A methionine on one of the target's helices lies where CDR1 and CDR2 of the starting nanobody meet. The target is a bacterial DUF1841 family protein, possibly a single domain of it. All structures and outcomes here are computed predictions, untested by experiment.

Target: MKKYDPHTAPVPEDWNLLDEAERIELIKRYHKKARVKLPNATLHAGIHTGVENQIAMGDETPVARTIERLLDEGLDRHDALHAVGAALAHHIHAIMANPETAPGEDAYYQELEALTARKWRES

Starting nanobody: QVQLVESGGGLVQAGGSLRLSCAASGFTSPLDVLYWYRQAPGKEREWVAAINAGVGITEYADSVKGRFTISRDNAKNTVYLQMNSLKPEDTAVYYCYVNRRGHYWGQGTQVTVSA

Modelled complex:
């Protein structure tokens, strides 16, 4: 896989063959070409990678079906990835802020279920 | 099951460097966060640095920011703490820690920084 486009889901077999650094670099290249200015391009690419990894896990997480629902609600795939990515980033930061009392995975999944296309556009 | 084994501690002069390792088996979820804590004699255990395994988000305590770097080698299931510009105040037992359906602590590794 030599090119990443967030508007088209990667084939999981091709995605899974890449190492983490390759995934991050492909995502960074996309955002650079799209002229998206990011305060932390590597962190942004890492969050994208985390979301795409969860999609590639299929039904092991609710992420793939959350993305599909957001597409049905009218987001394009890149915006849906950002909406899930914001939830993922919020959850990771919450874990890091309170290591001994950190929220479990259920809090993350509840945040995903609360996402809507309308709320994302208003944010 | 998460298992954590620290290594790399030792004696070093102030201004020197040291790299700690935490071998972290069972660290497989994109939500997993590994922390370094330290405990100096007579003091409470304090957080030092954290890394999320799946995304690579890192955070540092103010007292070590700019001097310490946390990193991960996915192939070895190992998290590192590179400690530069060490001060006598950094003398402590350093522990790695994960909270994933339970609290998992390593055994600790001693770091001693001489003046």
């Amino acid at each position: 896989m030599k090119k990443y486009d967030p508007h088209t889901a990667p084939v999981p077999e091709d995605w899974n063959l890449l190492d983490e650094a390759e995934r991050i670099e492909l995502i960074k290249r996309y955002h650079k070409k799209a002229r998206v200015k990011l305060p932390n391009a590597t962190l942004h690419a890492g969050i994208h990678t985390g979301v795409e990894n969860q999609i590639a896990m299929g039904d092991e997480t609710p992420v793939a079906r959350t993305i599909e629902r957001l597409l049905d609600e009218g987001l394009d795939r890149h915006d849906a990835l950002h909406a899930v990515g914001a939830a993922l980033a919020h959850h990771i930061h919450a874990i890091m802020a309170n290591p001994e009392t950190a929220p479990g995975e259920d809090a993350y999944y509840q945040e995903l279920e609360a996402l809507t296309a309308r709320k994302w556009r208003e944010s | 099951q998460v298992q954590l084994v620290e290594s790399g501690g030792g004696l070093v002069q102030a201004g020197g460097s040291l790299r700690l390792s935490c071998a972290a088996s069972g660290f497989t979820s994109p939500l997993d966060v590994l922390y370094w804590y330290r405990q100096a004699p007579g003091k409470e255990r304090e957080w030092v640095a954290a890394i999320n395994a799946g995304v690579g988000i890192t955070e540092y305590a103010d007292s070590v920011k700019g001097r310490f770097t946390i990193s991960r080698d996915n192939a070895k299931n190992t998290v590192y703490l590179q400690m530069n510009s060490l001060k006598p105040e950094d003398t402590a037992v350093y522990y790695c820690y994960v909270n994933r359906r339970g609290h998992y602590w390593g055994q600790g590794t001693q770091v001693t920084v001489s003046a």

Numbering is sequential along each chain. The methionine is the target's Met96, beside Ile92 and Ile95 and just before a loop carrying Pro99 and Glu100. Each step makes replacements in the binder and is compared with the reference, the best design so far.

## Step 1: position 50

Ala50Val enlarges a CDR2 residue that grazes the target's Met96. It is predicted to diminish binding sharply. No reliable pose emerges, perhaps because a branched side chain lacks room here.

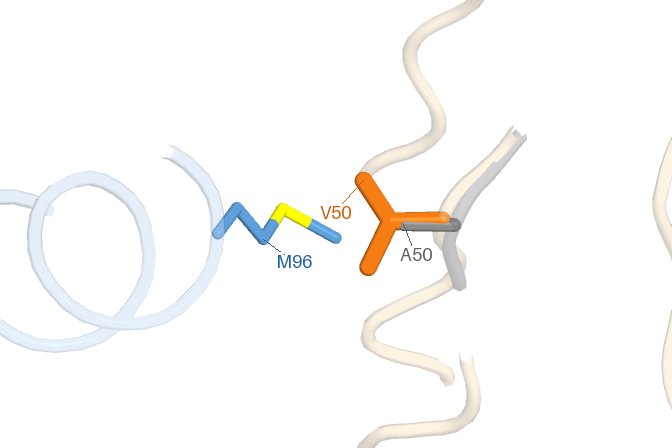
Ala50Val overlaid on the reference pose near Met96, with the old side chain gray, the new one orange and target residues blue. Each close-up shows one of several predicted models, with close polar atoms joined by dashes; the discussion ignores those that don't recur across predictions.

## Step 2: positions 31 and 54

Leu31His+Gly54His changes a CDR1 leucine resting on the target's His91, Glu105 and Tyr108, and a CDR2 glycine skimming its Glu20. The pair underperforms badly in silico. The complex is too uncertain to show which histidine is responsible.

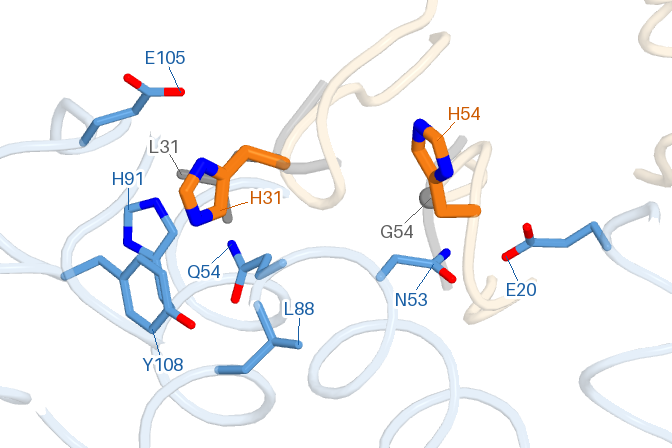
Leu31His+Gly54His with target Glu20, Gln54, His91, Glu105 and Tyr108.

## Step 3: positions 50 and 57

In Ala50Phe+Ile57Phe, the alanine borders the target's Met96, while the isoleucine lies against its Leu43, Ile92 and Met96. The result is computed to be highly unfavorable. There is no dependable pose, and the rings may overcrowd this patch.

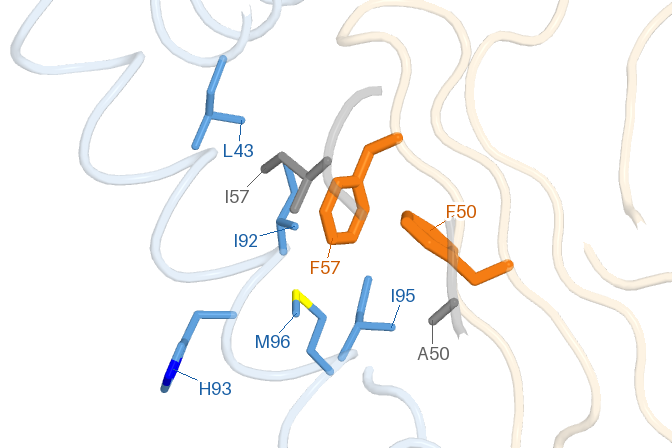
Ala50Phe+Ile57Phe with target Leu43, Ile92 and Met96.

## Step 4: positions 52 and 103

Asn52Ser+His103Lys alters a CDR2 contact with the target's Ile92 and a CDR3 contact with its Glu100. The pair is expected to enhance affinity and becomes the reference. Ser52 still meets Ile92, Lys103 adds a salt bridge to Glu100, and the binder's Arg100 forms one with target Glu105. Charge pairing is a plausible reason, though neither replacement is tested alone.

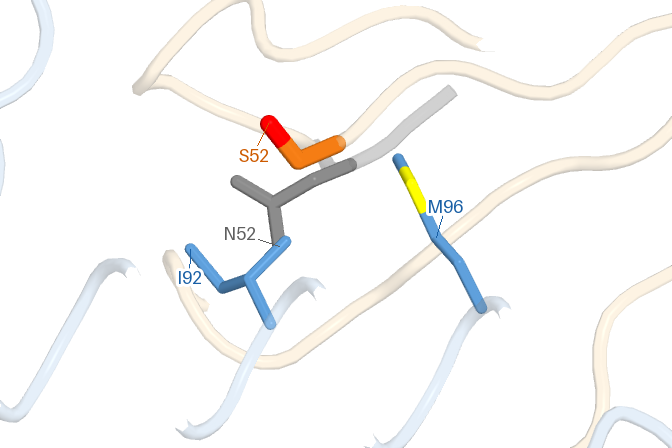
Asn52Ser beside target Ile92 and Met96.

## Step 5: position 55

Val55Asp puts a charge on a CDR2 residue nestled against the target's Gly46, Ile47 and Ile92. It is predicted to be harmful. Asp55 keeps only Gly46, and although binder Val33 picks up Ile92, the Arg100 salt bridge disappears. A carboxylate probably suits this nonpolar surface poorly.

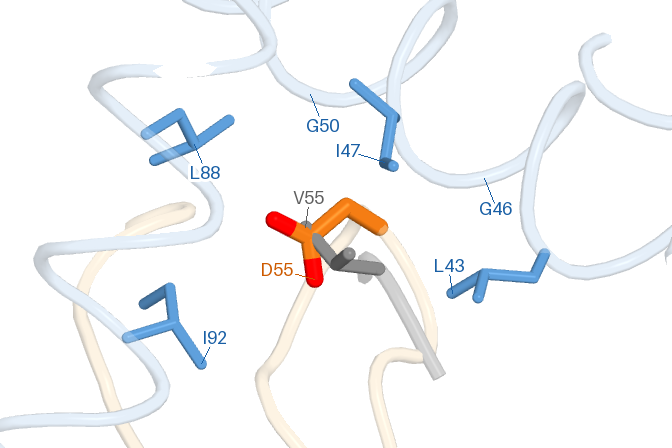
Val55Asp among target Gly46, Ile47 and Ile92.

## Step 6: positions 33 and 51

Val33Thr+Ile51Met changes a CDR1 valine covering the target's Ile95 and Met96, and an isoleucine at the edge of Met96. Together they are expected to reduce affinity greatly. The binder finds no convincing placement; a hydroxyl against nonpolar side chains could be costly, but Met51 may contribute too.

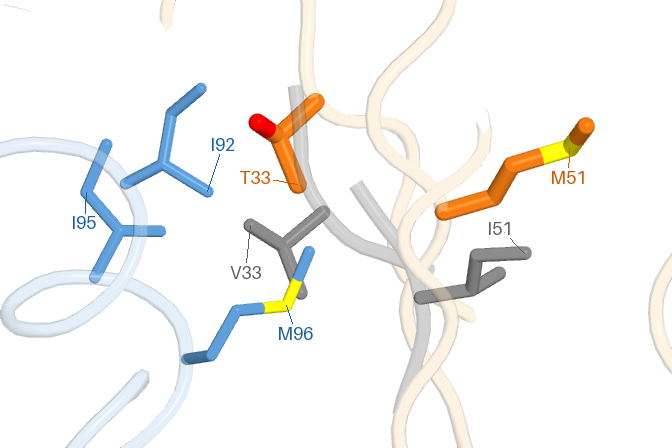
Val33Thr+Ile51Met near target Ile95 and Met96.

## Step 7: positions 31 and 55

Leu31Val+Val55Met shortens the leucine, now against target Ile95, Glu105 and Tyr108, and lengthens the valine against target Gly46, Ile47 and Ile92. This is computed to be strongly unfavorable, and the pose is unresolved. Both residues remain hydrophobic, which suggests that shape matters at one or both positions.

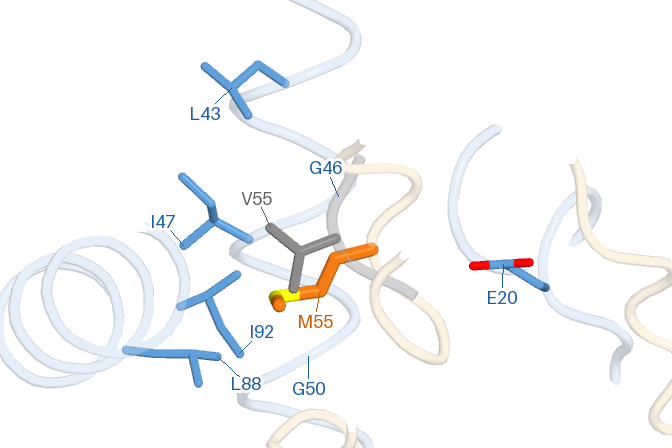
Val55Met with target Gly46, Ile47 and Ile92.

## Step 8: position 31

Leu31Trp enlarges the same leucine on the target's Ile95, Glu105 and Tyr108. The variant underperforms in silico. Trp31 retains Ile95, reaches target Gln54 and hydrogen-bonds to Glu105, but Tyr108 is lost, as is the binder's Arg100 salt bridge. The indole seems to fit less well than leucine despite its new contacts.

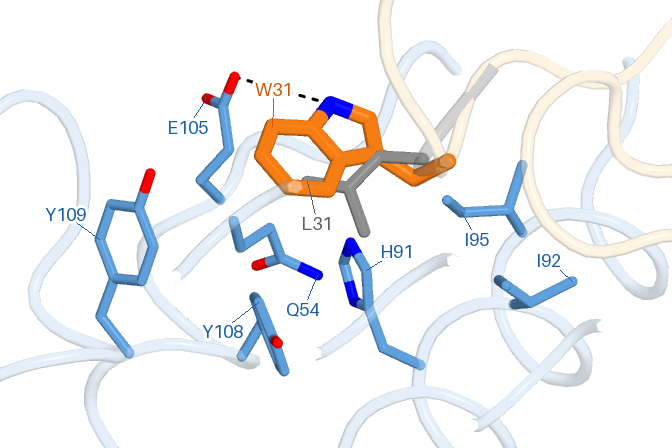
Leu31Trp with target Gln54, Ile95, Glu105 and Tyr108.

## Step 9: position 53

Ala53Val changes a CDR2 residue with no consistent target contact. It is predicted to boost binding and is carried forward. Val53 only brushes the target's Glu20, too little to explain the gain.

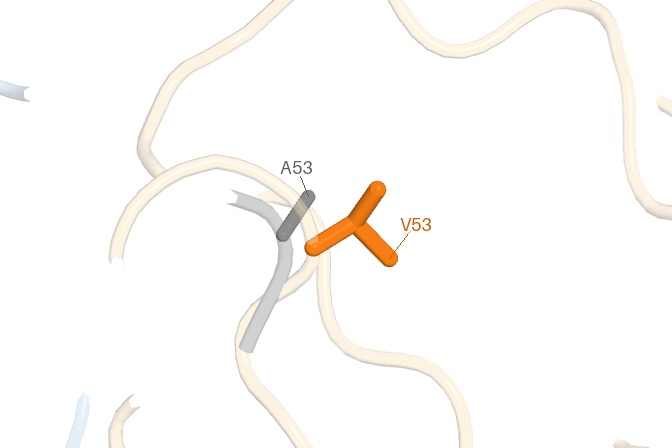
Ala53Val, with no target residue near enough to draw.

## Step 10: positions 50 and 51

Ala50Phe+Ile51Phe replaces an alanine now seated on the target's Met96 and an isoleucine just touching it. The pair is predicted to be very harmful. As with the earlier enlargements of position 50, no credible pose results, consistent with crowding there, though Phe51 may share the blame.

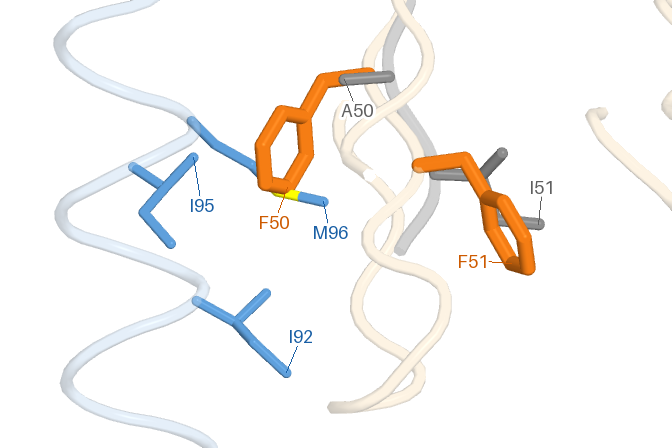
Ala50Phe+Ile51Phe overlaid on the reference pose near target Ile92, Ile95 and Met96.

## Step 11: position 54

Gly54His alone replaces a glycine in light contact with the target's Glu20, Gly46 and Gly50. It is predicted to be harmless but no better, so the reference stands. His54 still skims Glu20 and Gly50. This tolerance points to Leu31His as the likelier problem in step 2, although the reference has since changed.

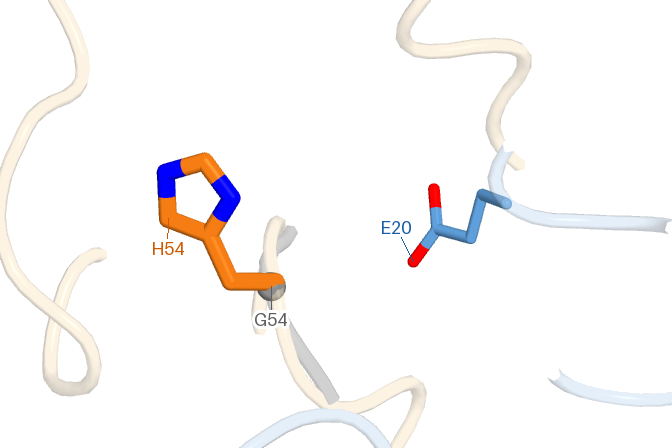
Gly54His beside target Glu20.

## Step 12: positions 29 and 55

Ser29His+Val55His changes a CDR1 serine hydrogen-bonded to the target's Glu105 and the valine, now against target Ile47, Leu88 and Ile92. A large reduction in affinity is expected. His29 keeps the hydrogen bond. His55 retains Leu88 but trades both isoleucines for target Gly50 and a hydrogen bond to Gln54, while the binder's Pro30 loses its packing. Disturbed hydrophobic contacts probably outweigh the polar gain, though the replacements cannot be separated.

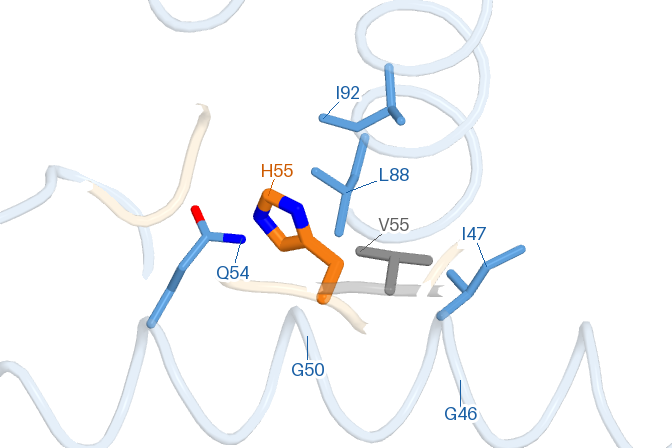
Val55His among target Ile47, Gly50, Gln54, Leu88 and Ile92.

## Step 13: positions 33 and 57

Val33Ala+Ile57Arg replaces the valine on target Ile95 and Met96 and the isoleucine on target Leu43, Ala89, Ile92 and Met96. The combination underperforms by a wide margin in silico. Ala33 keeps only Ile95 and Arg57 only Met96. Both thin the nonpolar cover of the helix, the likely cost.

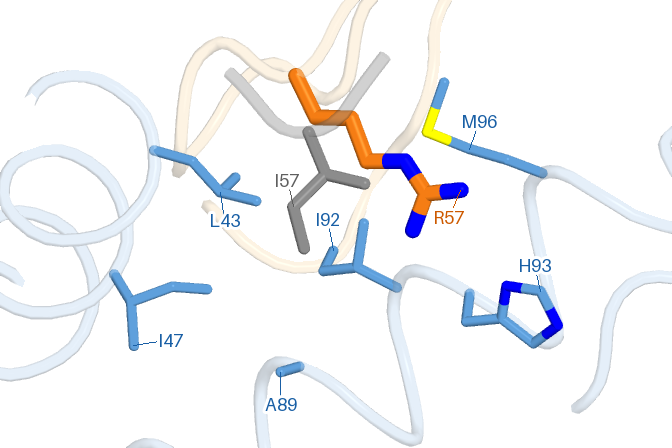
Ile57Arg with target Leu43, Ala89, Ile92 and Met96.

## Step 14: position 99

Asn99Gly removes a CDR3 side chain that hydrogen-bonds to the backbone of target Pro99 and Glu100 and lies against Ala102. This is computed to be unfavorable. Gly99 makes no lasting contact, suggesting that the amide helps hold the target loop.

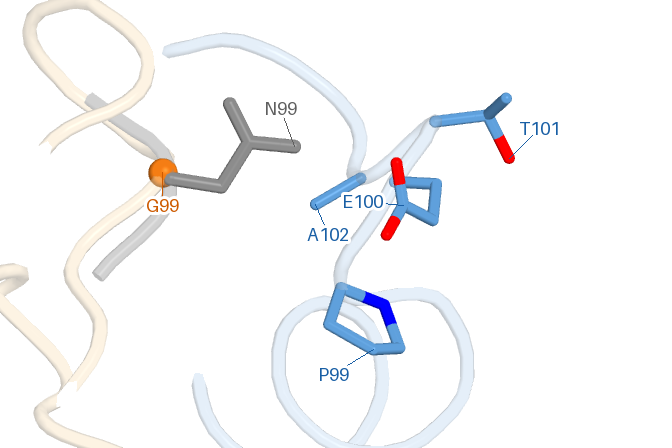
Asn99Gly beside target Pro99, Glu100 and Ala102.

## Step 15: position 103

Lys103Asn replaces the lysine that lies along the target's Glu100 and pairs with its charge. It is predicted to diminish binding. Asn103 has no stable partner, and binder Tyr97 and Asn99 lose packing against the loop. Lysine's reach and charge appear to support its neighbors too.

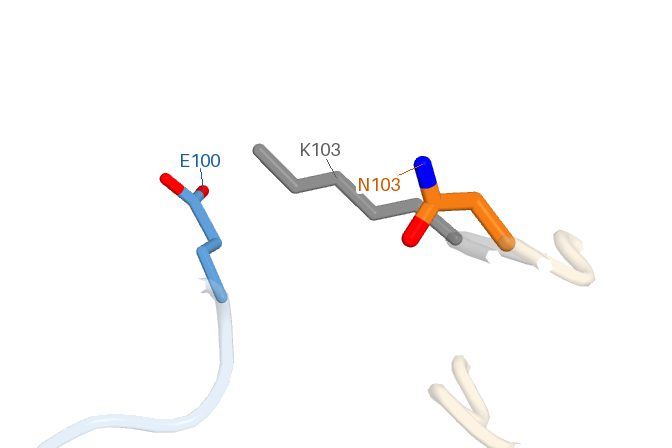
Lys103Asn with target Glu100.

## Step 16: positions 33 and 100

Val33Gln+Arg100Tyr changes the valine on target Ile95 and Met96 and an arginine that now only grazes target Pro103. The pair is predicted to be severely harmful. No trustworthy pose remains. A polar amide on the nonpolar patch is a reasonable suspect, but Tyr100 is not tested separately.

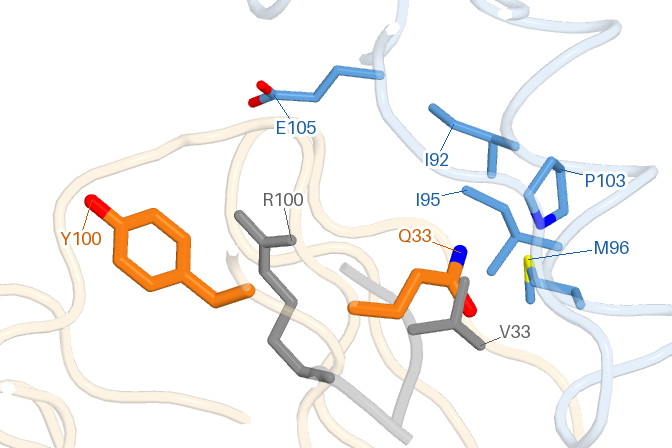
Val33Gln+Arg100Tyr with target Ile95, Met96 and Pro103.

## Step 17: positions 30 and 54

Pro30Val+Gly54Lys replaces a CDR1 proline against the target's Gln54 and Leu88, and the glycine skimming its Glu20, Gly46 and Gly50. The pair outperforms the reference in silico and takes its place. Val30 keeps proline's partners, and Lys54 only brushes Glu20 and Gly46. Binder Leu31 gains target His91, while Val55 loses Leu88. These small shifts do not clearly explain the gain or assign it to either replacement.

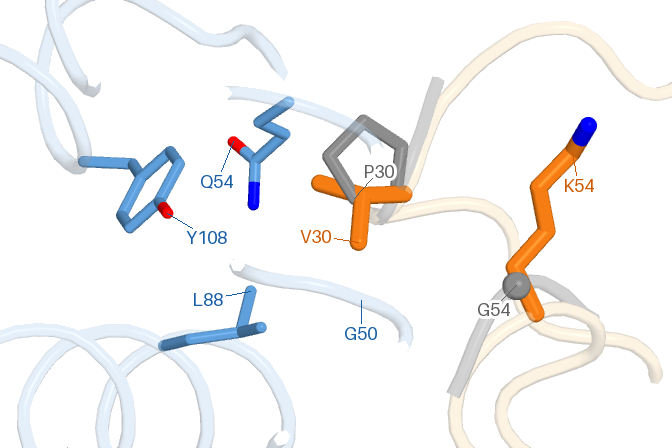
Pro30Val+Gly54Lys with target Gly50, Gln54 and Leu88.

## What the target wants

The best design carries Pro30Val+Asn52Ser+Ala53Val+Gly54Lys+His103Lys. It far outperforms the start in silico, with a confidently predicted interface.

Final nanobody: QVQLVESGGGLVQAGGSLRLSCAASGFTSVLDVLYWYRQAPGKEREWVAAISVKVGITEYADSVKGRFTISRDNAKNTVYLQMNSLKPEDTAVYYCYVNRRGKYWGQGTQVTVSA

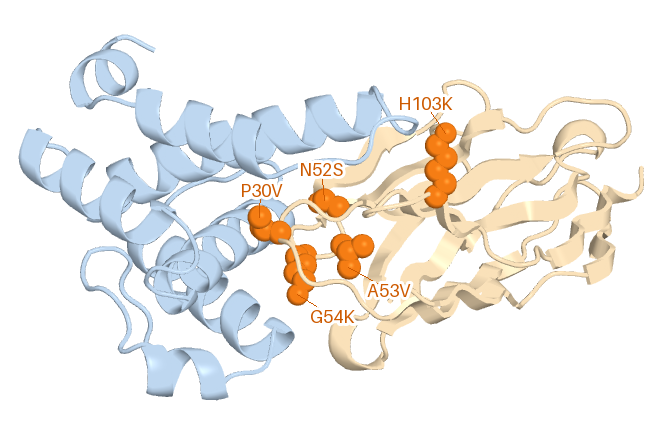
The final complex, with the target pale blue, the binder pale orange and side chains that differ from the start as orange spheres.

The predictions favor closely fitted aliphatic side chains over the target's helices: Leu31 against His91, Ile95 and Tyr108, Val33 on Ile95 and Met96, Val55 on Ile47 and Ile92, and Ile57 on Ile92 and Met96, with a small Ala50 beside that methionine. At the target loop, they favor an amide at binder position 99 for the backbone and a lysine at 103 for Glu100.

The final model also has hydrogen bonds from binder Tyr35, Glu59 and Tyr97 to target Ile95, His93 and Pro99, and from framework Asn74 to target Glu20, which forms a salt bridge with binder Arg72. None of these binder positions is varied.

Binder positions 30 and 52 to 54 appear to leave room for change. The predictions argue against bulk at 50, tryptophan at 31, negative charge at 55, and stripping the loop contacts at 99 or 103. Polar replacements at 31, 33 and 57 also look risky, though that evidence comes only from paired replacements.